# Redesigning a minibinder for 6-phospho-beta-glucosidase

The target is 6-phospho-beta-glucosidase from Limosilactobacillus.

Target sequence: MTDETNSLPRSMDWWQKKFIDIATGCSDALLKDAKKFPTYGEATQYIRKVNGMAKGIVDNSYSSAGMKFNDIVCDLTLHRLYEEWRKLPIVRGESDGD

Starting binder: MKSPEELAKKILEDMIDILSFAEKMRKNGFSSRFTETQIDKFYSALAEMYEKLSKDGDFDEESRKEFAKKAKIVKKAMEKRKKR

Predicted complex (target, then binder):
């Protein structure tokens, strides 16, 4: 039994970490572009618009793996944007002085 | 059967599919998430996967030789990208 590993090929564990790193990098780039918009709503609309445009280009002729990866990147980016905006101070302007 | 070979083949197919999709997105002006850096990382990961599989004792010699051949093909493609 020494020849038989107890699970999947070891490169699979390596690949999962690599896949996450690459998806995160794609998300970093998308998030950076989305944050060029002045409001959370506009940034969110941008992310969904470019996701919809990518789906239009595919015209359902692309494979499902590429489409799923694109969806993962967009969903991750929406989540990261939401978490950033949730952490912003409620009062930042300091203009509420009487 | 869900052998290590079948699972590895599926993962490799998905990696190639994602890469092809990413290249098409860039050609259509959607480079905001499929940057040159991320595509280079995909190519590097694909080459490394083939290289590791070429030395994996879970595969017979014929399979390992094919993986080694594919690793060289991917590395050659990576070199062409750097010369663009």
């Amino acid at each position: 039994m020494t020849d038989e590993t107890n699970s999947l090929p070891r490169s699979m564990d390596w690949w999962q970490k690599k896949f996450i790193d690459i998806a995160t990098g794609c998300s970093d780039a998308l998030l950076k572009d989305a944050k060029k918009f002045p409001t959370y709503g506009e940034a969110t609309q941008y992310i969904r618009k470019v996701n919809g445009m990518a789906k239009g280009i595919v015209d359902n002729s692309y494979s499902s793996a590429g489409m799923k990866f694109n969806d993962i990147v967009c969903d991750l980016t929406l989540h990261r944007l939401y978490e950033e905006w949730r952490k912003l101070p409620i009062v930042r302007g300091e203009s509420d002085g009487d | 059967m869900k052998s290590p070979e079948e699972l590895a083949k599926k993962i490799l197919e998905d990696m190639i599919d994602i890469l092809s999709f990413a290249e098409k997105m860039r050609k259509n002006g959607f480079s905001s998430r499929f940057t040159e850096t991320q595509i280079d990382k995909f190519y590097s990961a694909l080459a490394e996967m083939y290289e590791k599989l070429s030395k994996d004792g879970d595969f017979d010699e014929e399979s390992r030789k094919e993986f080694a051949k594919k690793a060289k093909i991917v590395k050659k493609a990576m070199e062409k990208r750097k010369k663009r």

All structures and binding effects here are computational predictions; none comes from an experiment.

## S32A/D56E

Binder Ser32 shares a backbone hydrogen bond with target Leu30, while binder Asp56 only grazes target Pro9. Predicted affinity holds steady, so the starting binder remains the parent. Both new residues merely brush the target, which suggests that the lost bond contributes little.

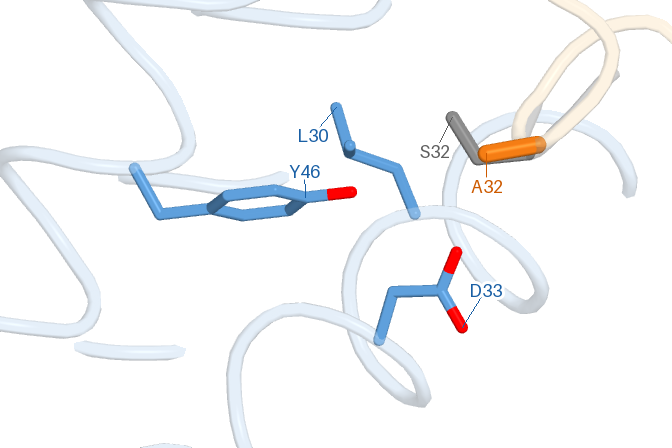
S32A beside target Leu30, Asp33 and Tyr46, with the old side chain gray, the new one orange and target residues blue. Throughout, dashed lines are the polar contacts of just the one model drawn; a bond that most other predictions lack is treated as absent in the text.

## E48Y/D56Y

Tyrosines replace binder Glu48, which rests against target Trp14, and the peripheral Asp56. This design is predicted to bind worse and is dropped. Tyr48 still meets Trp14, but contacts with target Pro9, Lys18 and Ile57 loosen elsewhere. The added bulk may disturb the fit.

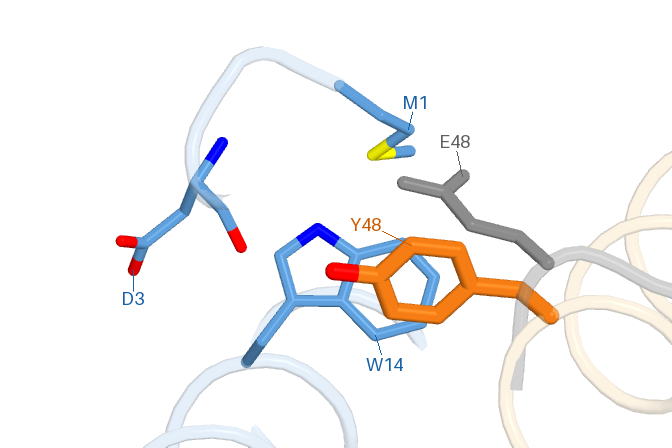
E48Y with target Met1, Asp3 and Trp14.

## S32L/E48W

Leucine replaces binder Ser32, next to target Leu30, and tryptophan replaces Glu48, next to target Trp14. Predicted affinity decreases sharply, and the parent stays. The model cannot place this binder reliably, so there are no contacts to explain the loss.

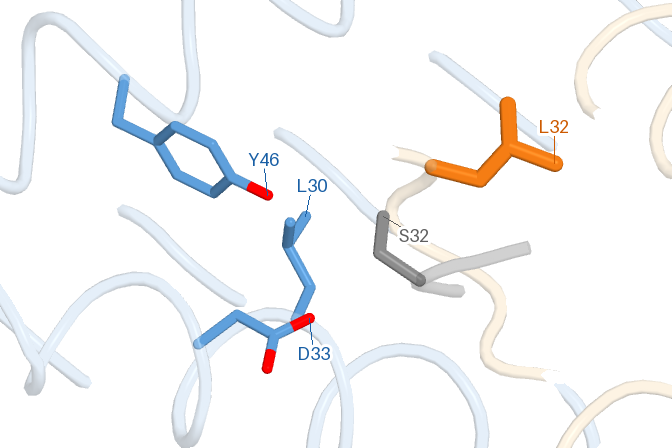
S32L with target Leu30, Asp33 and Tyr46.

## Q38R/M49F

In the binder's second helix, Gln38 touches target Gly25 and Cys26, and Met49 touches target Ser11, Trp14 and Trp15. Predicted affinity increases, making this the new parent.

The binder shifts position. Arg38 lies against target Phe69 and hydrogen-bonds to Asn70 and the Gly66 backbone, while Phe49 settles on target Trp14. The polar links, the aromatic pairing or the shift itself could account for the gain.

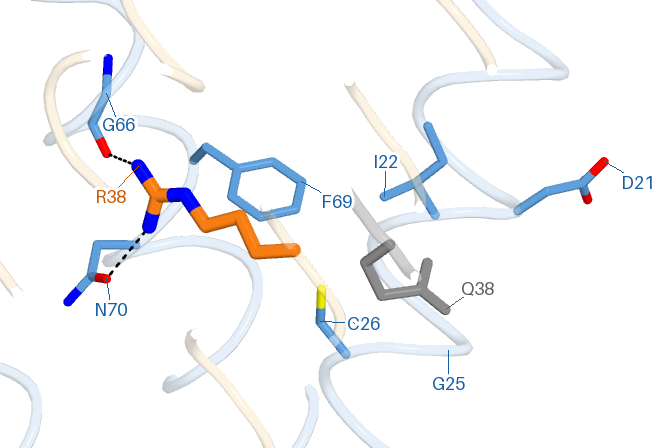
Q38R with target Asp21, Ile22, Gly25, Cys26, Gly66, Phe69 and Asn70.

## F34Y/R38T

Binder Phe34 now sits among target Cys26, Val50, Asn70 and Val73, and Arg38 holds its bonds to target Gly66 and Asn70. The design is predicted to bind better and becomes the parent.

Tyr34 keeps the hydrophobic contacts, adds target Leu30 and takes over hydrogen bonding to Asn70. Thr38 retains the contact with target Phe69. Tyrosine plausibly suits this greasy site with a polar edge, though neither replacement is tested alone.

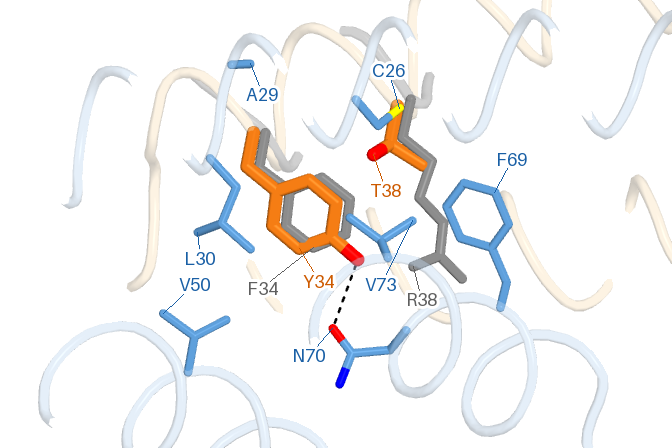
F34Y/R38T with target Cys26, Ala29, Leu30, Val50, Phe69, Asn70 and Val73.

## S31G/F42M

Binder Ser31 is a loop residue without a lasting target contact, whereas Phe42 touches target Trp15, Ile22 and Phe69. Predicted affinity is essentially unchanged, and the parent is kept. Met42 reaches only Ile22, but binder Ile18 picks up target Trp15 and Phe19, perhaps compensating for the missing ring.

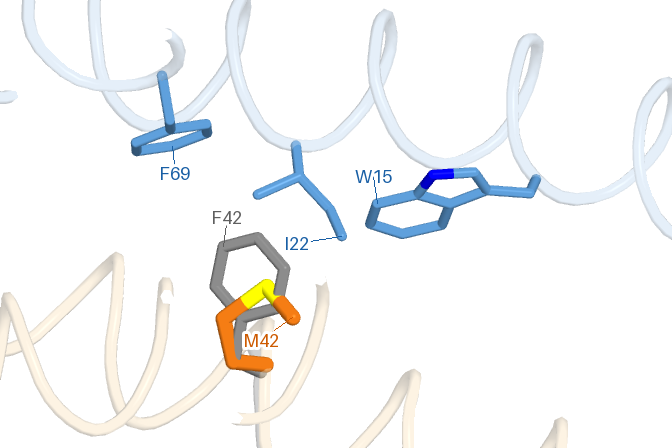
F42M with target Trp15, Ile22 and Phe69.

## L7I/N28A

At opposite ends of the binder's first helix, Leu7 meets target Pro9 and Asn28 meets target Ile57. The design is predicted to bind about as well, so neither replacement is adopted. Ile7 moves to target Met12 and Ala28 nearly loses Ile57, suggesting that these edges are forgiving.

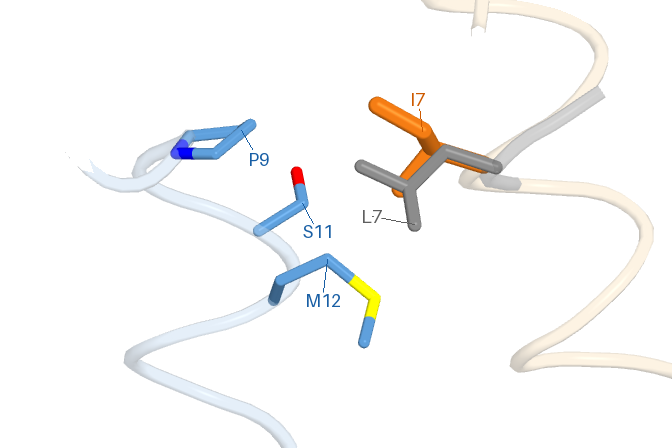
L7I with target Pro9, Ser11 and Met12.

## N28A/F30L/Y34F

Binder Asn28 touches target Ile57, Phe30 covers target Val50 and Met53, and Tyr34 bonds to target Asn70. Predicted affinity stays level, as the parent stays in place. Leu30 spreads across target Met53, Ala54 and Ile57, while Phe34 occupies its site without the hydrogen bond. That bond may be dispensable, or its loss may be offset by Leu30.

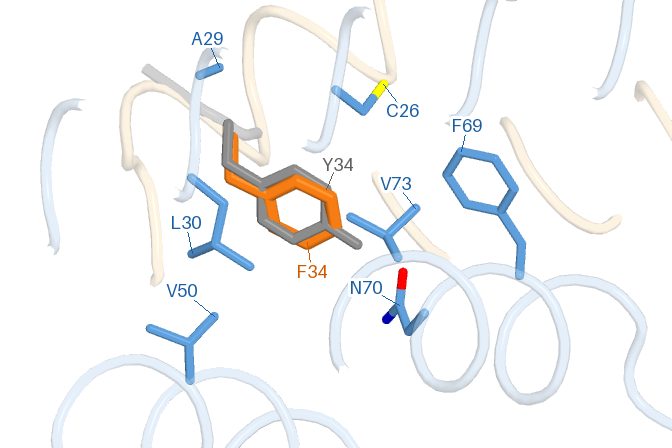
Y34F with target Cys26, Ala29, Leu30, Val50, Phe69, Asn70 and Val73.

## I11M/F21Y/Y34H

Binder Ile11 touches target Trp15, Phe21 lies along target Ala54, Val58, Gly66 and Asn70, and Tyr34 fills the site between target Cys26 and Val73. The design is predicted to bind much worse and is discarded.

Met11 broadens its contacts, and Tyr21 trades target Ala54 for Met67. His34 keeps only target Leu30 and Val50. A more polar ring in this hydrophobic site is a plausible cause, but the other replacements could share the blame.

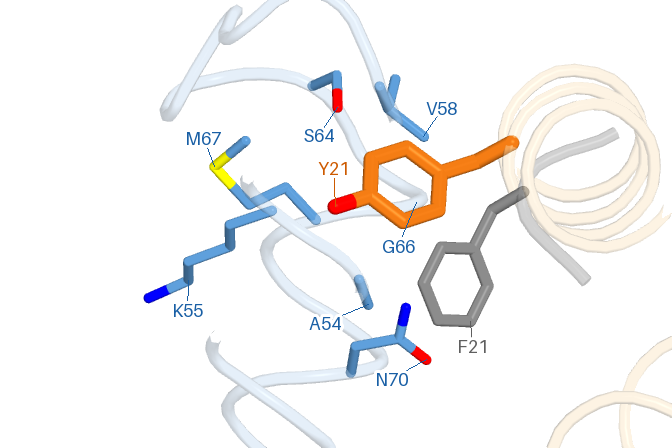
F21Y with target Ala54, Lys55, Val58, Ser64, Gly66, Met67 and Asn70.

## F21T/F30I/F42I

Smaller side chains replace binder Phe21, near target Val58 and Gly66; Phe30, on target Val50 and Met53; and Phe42, on target Trp15, Ile22 and Phe69. Predicted affinity increases, and this design takes over as parent.

Thr21 keeps only Gly66 and Ile42 only Ile22, while Ile30 adds target Ile57. Elsewhere, binder Ile18 reaches target Trp15 and binder Ser31 hydrogen-bonds to target Tyr46. Shedding the rings may let the helices seat more comfortably, although no single replacement can take the credit.

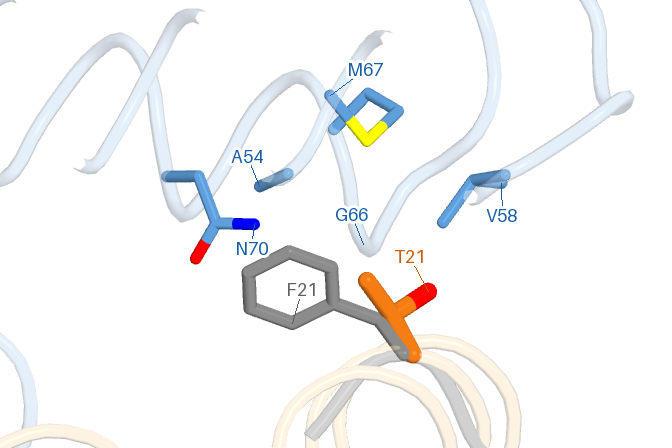
F21T with target Ala54, Val58, Gly66, Met67 and Asn70.

## Y34F/F49I

Binder Tyr34 bonds to target Asn70, and Phe49 leans on target Trp14. With both replaced, predicted affinity decreases, so the parent stands.

Phe34 loses the bond. Ile49 touches target Trp14 and Trp15, but binder Met15 and Ile18 lose Trp15. Since Y34F was tolerated earlier, F49I is the likelier culprit, though that comparison involves a different parent and other replacements.

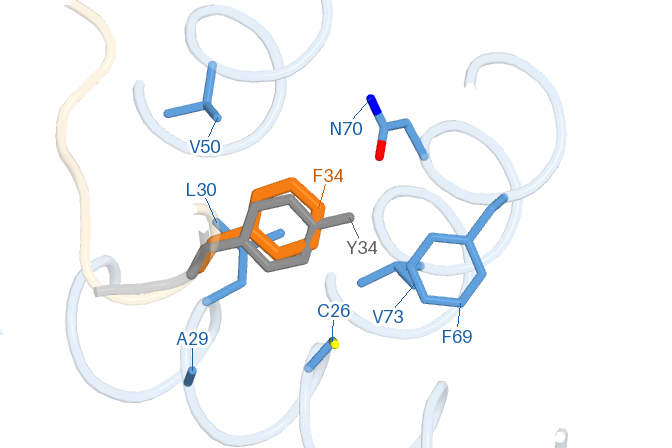
Y34F with target Cys26, Ala29, Leu30, Val50, Phe69, Asn70 and Val73.

## M15D/R33K

Binder Met15 lies against target Trp14 and Trp15. Binder Arg33 touches target Ala29 and forms a salt bridge with Asp33, close to the positive Lys32 and Lys36. This design is predicted to bind far worse and goes no further.

Asp15 loses Trp14, and Lys33 retains only a backbone hydrogen bond to target Asp33. Putting a carboxylate against the tryptophans is probably costly, since it must give up water there. The lost contacts at binder position 33 may also matter.

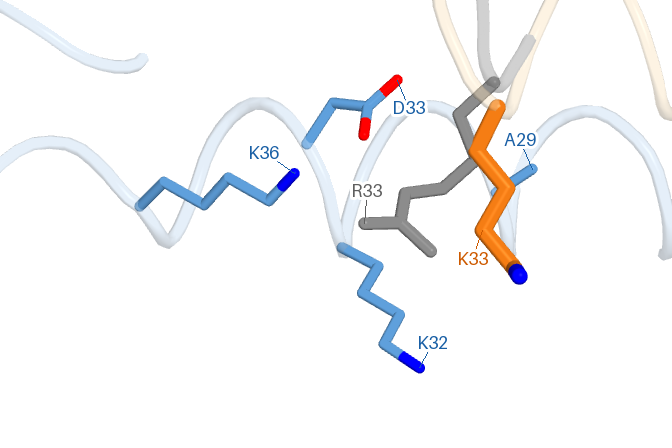
R33K with target Ala29, Lys32, Asp33 and Lys36.

## R33Y/D58E

These replacements remove binder Arg33, the salt-bridge partner of target Asp33, and binder Asp58, which hydrogen-bonds to target Ser7. Predicted affinity hardly moves, and the parent is retained.

Tyr33 rests on target Ala29 and Lys32, and Glu58 drifts from Ser7. The salt bridge seems replaceable, perhaps because tyrosine keeps the packing without bringing a positive charge near the lysines. That casts more suspicion on M15D in the previous design.

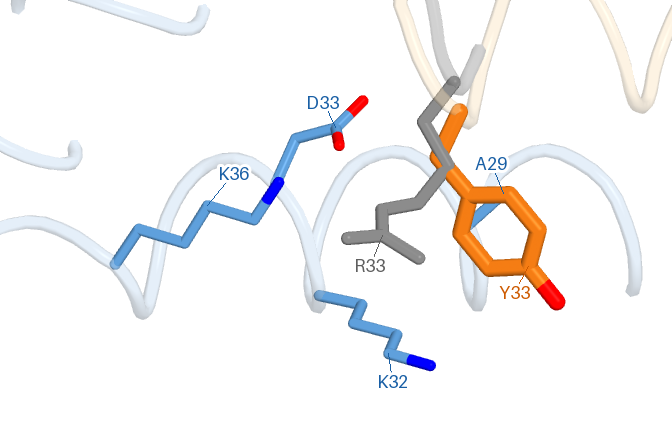
R33Y with target Ala29, Lys32, Asp33 and Lys36.

## K24R/K52R

Binder Lys24 skims the target from Ile57 to Asn60, and Lys52 touches target Trp14. The design is predicted to bind much like the parent, which stays. Arg24 meets Ile57 and Arg52 keeps Trp14, so either long, positive side chain appears to serve.

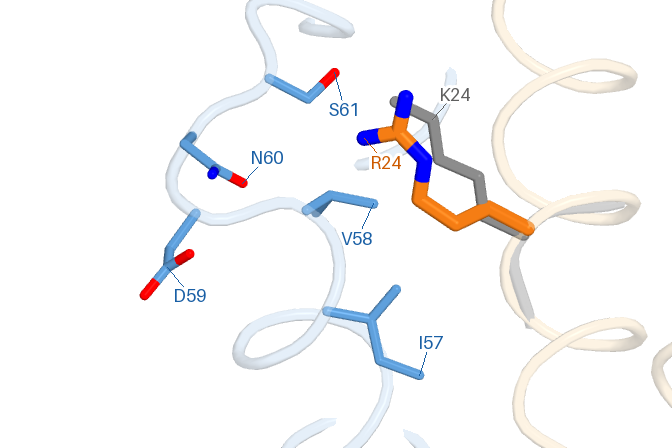
K24R with target Ile57, Val58, Asp59, Asn60 and Ser61.

## D14L/Y34L/T38I

Binder Asp14 touches target Ala65, Tyr34 spans the site from target Cys26 to Asn70, and Thr38 meets target Cys26 and Phe69. Predicted affinity shows no real change, and the replacements are set aside.

Leu14 makes only glancing contact, Leu34 keeps target Cys26 and Leu30, and Ile38 preserves threonine's partners. Given the earlier histidine design, hydrophobicity may matter more than a ring at binder position 34.

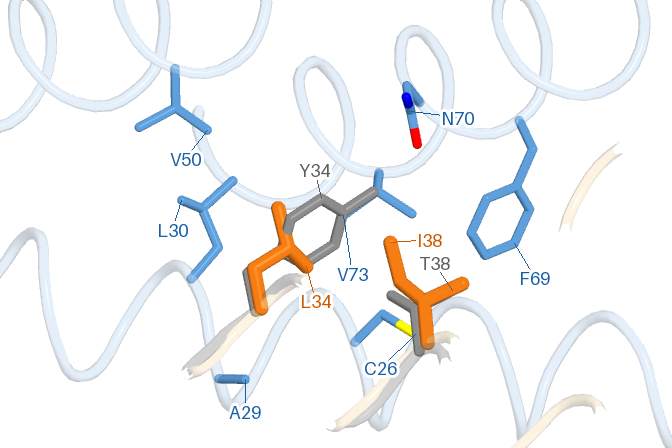
Y34L/T38I with target Cys26, Ala29, Leu30, Val50, Phe69, Asn70 and Val73.

## P4A/I11V/D17Q

Along the binder's first helix, Pro4 grazes target Leu8, Ile11 meets target Ser11 and Trp15, and Asp17 touches target Ala65. The design is predicted to bind no differently, leaving the parent unchanged. Ala4 loses contact, Val11 keeps Trp15 and reaches target Met12, and Gln17 hydrogen-bonds to the Ala65 backbone. These small gains and losses may cancel.

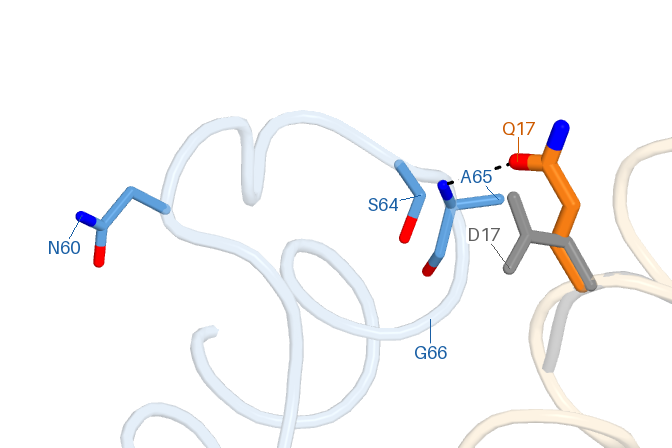
D17Q with target Asn60, Ser64, Ala65 and Gly66.

## What this target wants from a binder

The best design carries F21T/F30I/F34Y/Q38T/F42I/M49F and is predicted to bind far better than the starting binder, with a confidently modelled interface.

Final binder: MKSPEELAKKILEDMIDILSTAEKMRKNGISSRYTETTIDKIYSALAEFYEKLSKDGDFDEESRKEFAKKAKIVKKAMEKRKKR

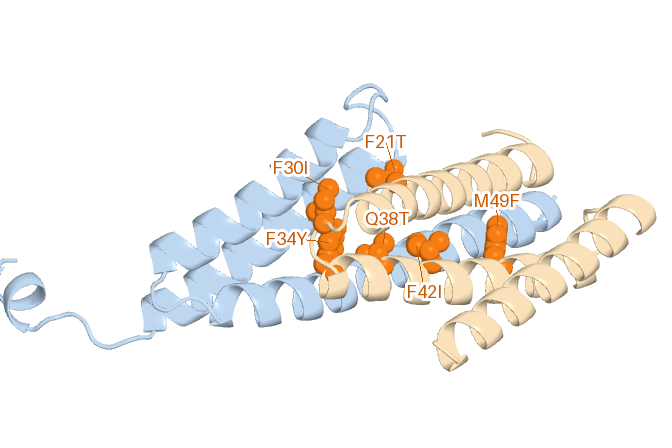
The final complex, with the target pale blue, the binder pale orange and side chains that differ from the start as orange spheres.

The predictions favor hydrophobic cover for target Trp14 and Trp15, supplied by binder Ile11, Met15, Ile18 and Phe49. They also favor a sizeable, mostly nonpolar residue at binder position 34, among target Cys26, Leu30, Val50 and Val73. Tyrosine adds a hydrogen bond to target Asn70, but phenylalanine and leucine each appear in designs that hold their predicted affinity.

Around these sites, compact side chains do well: binder Thr21 against target Gly66, Ile30 against Val50, Met53 and Ile57, Thr38 against Cys26 and Phe69, and Ile42 against Ile22. Binder Glu48 adds a hydrogen bond to target Trp14 and a salt bridge to Lys18, while binder positions 7, 24, 28 and 52 tolerate modest changes.

The predictions argue against a negative charge at binder position 15, histidine at 34, a large aromatic at 48 and, more tentatively, isoleucine at 49. Each was tried alongside other replacements, so these warnings remain inferences.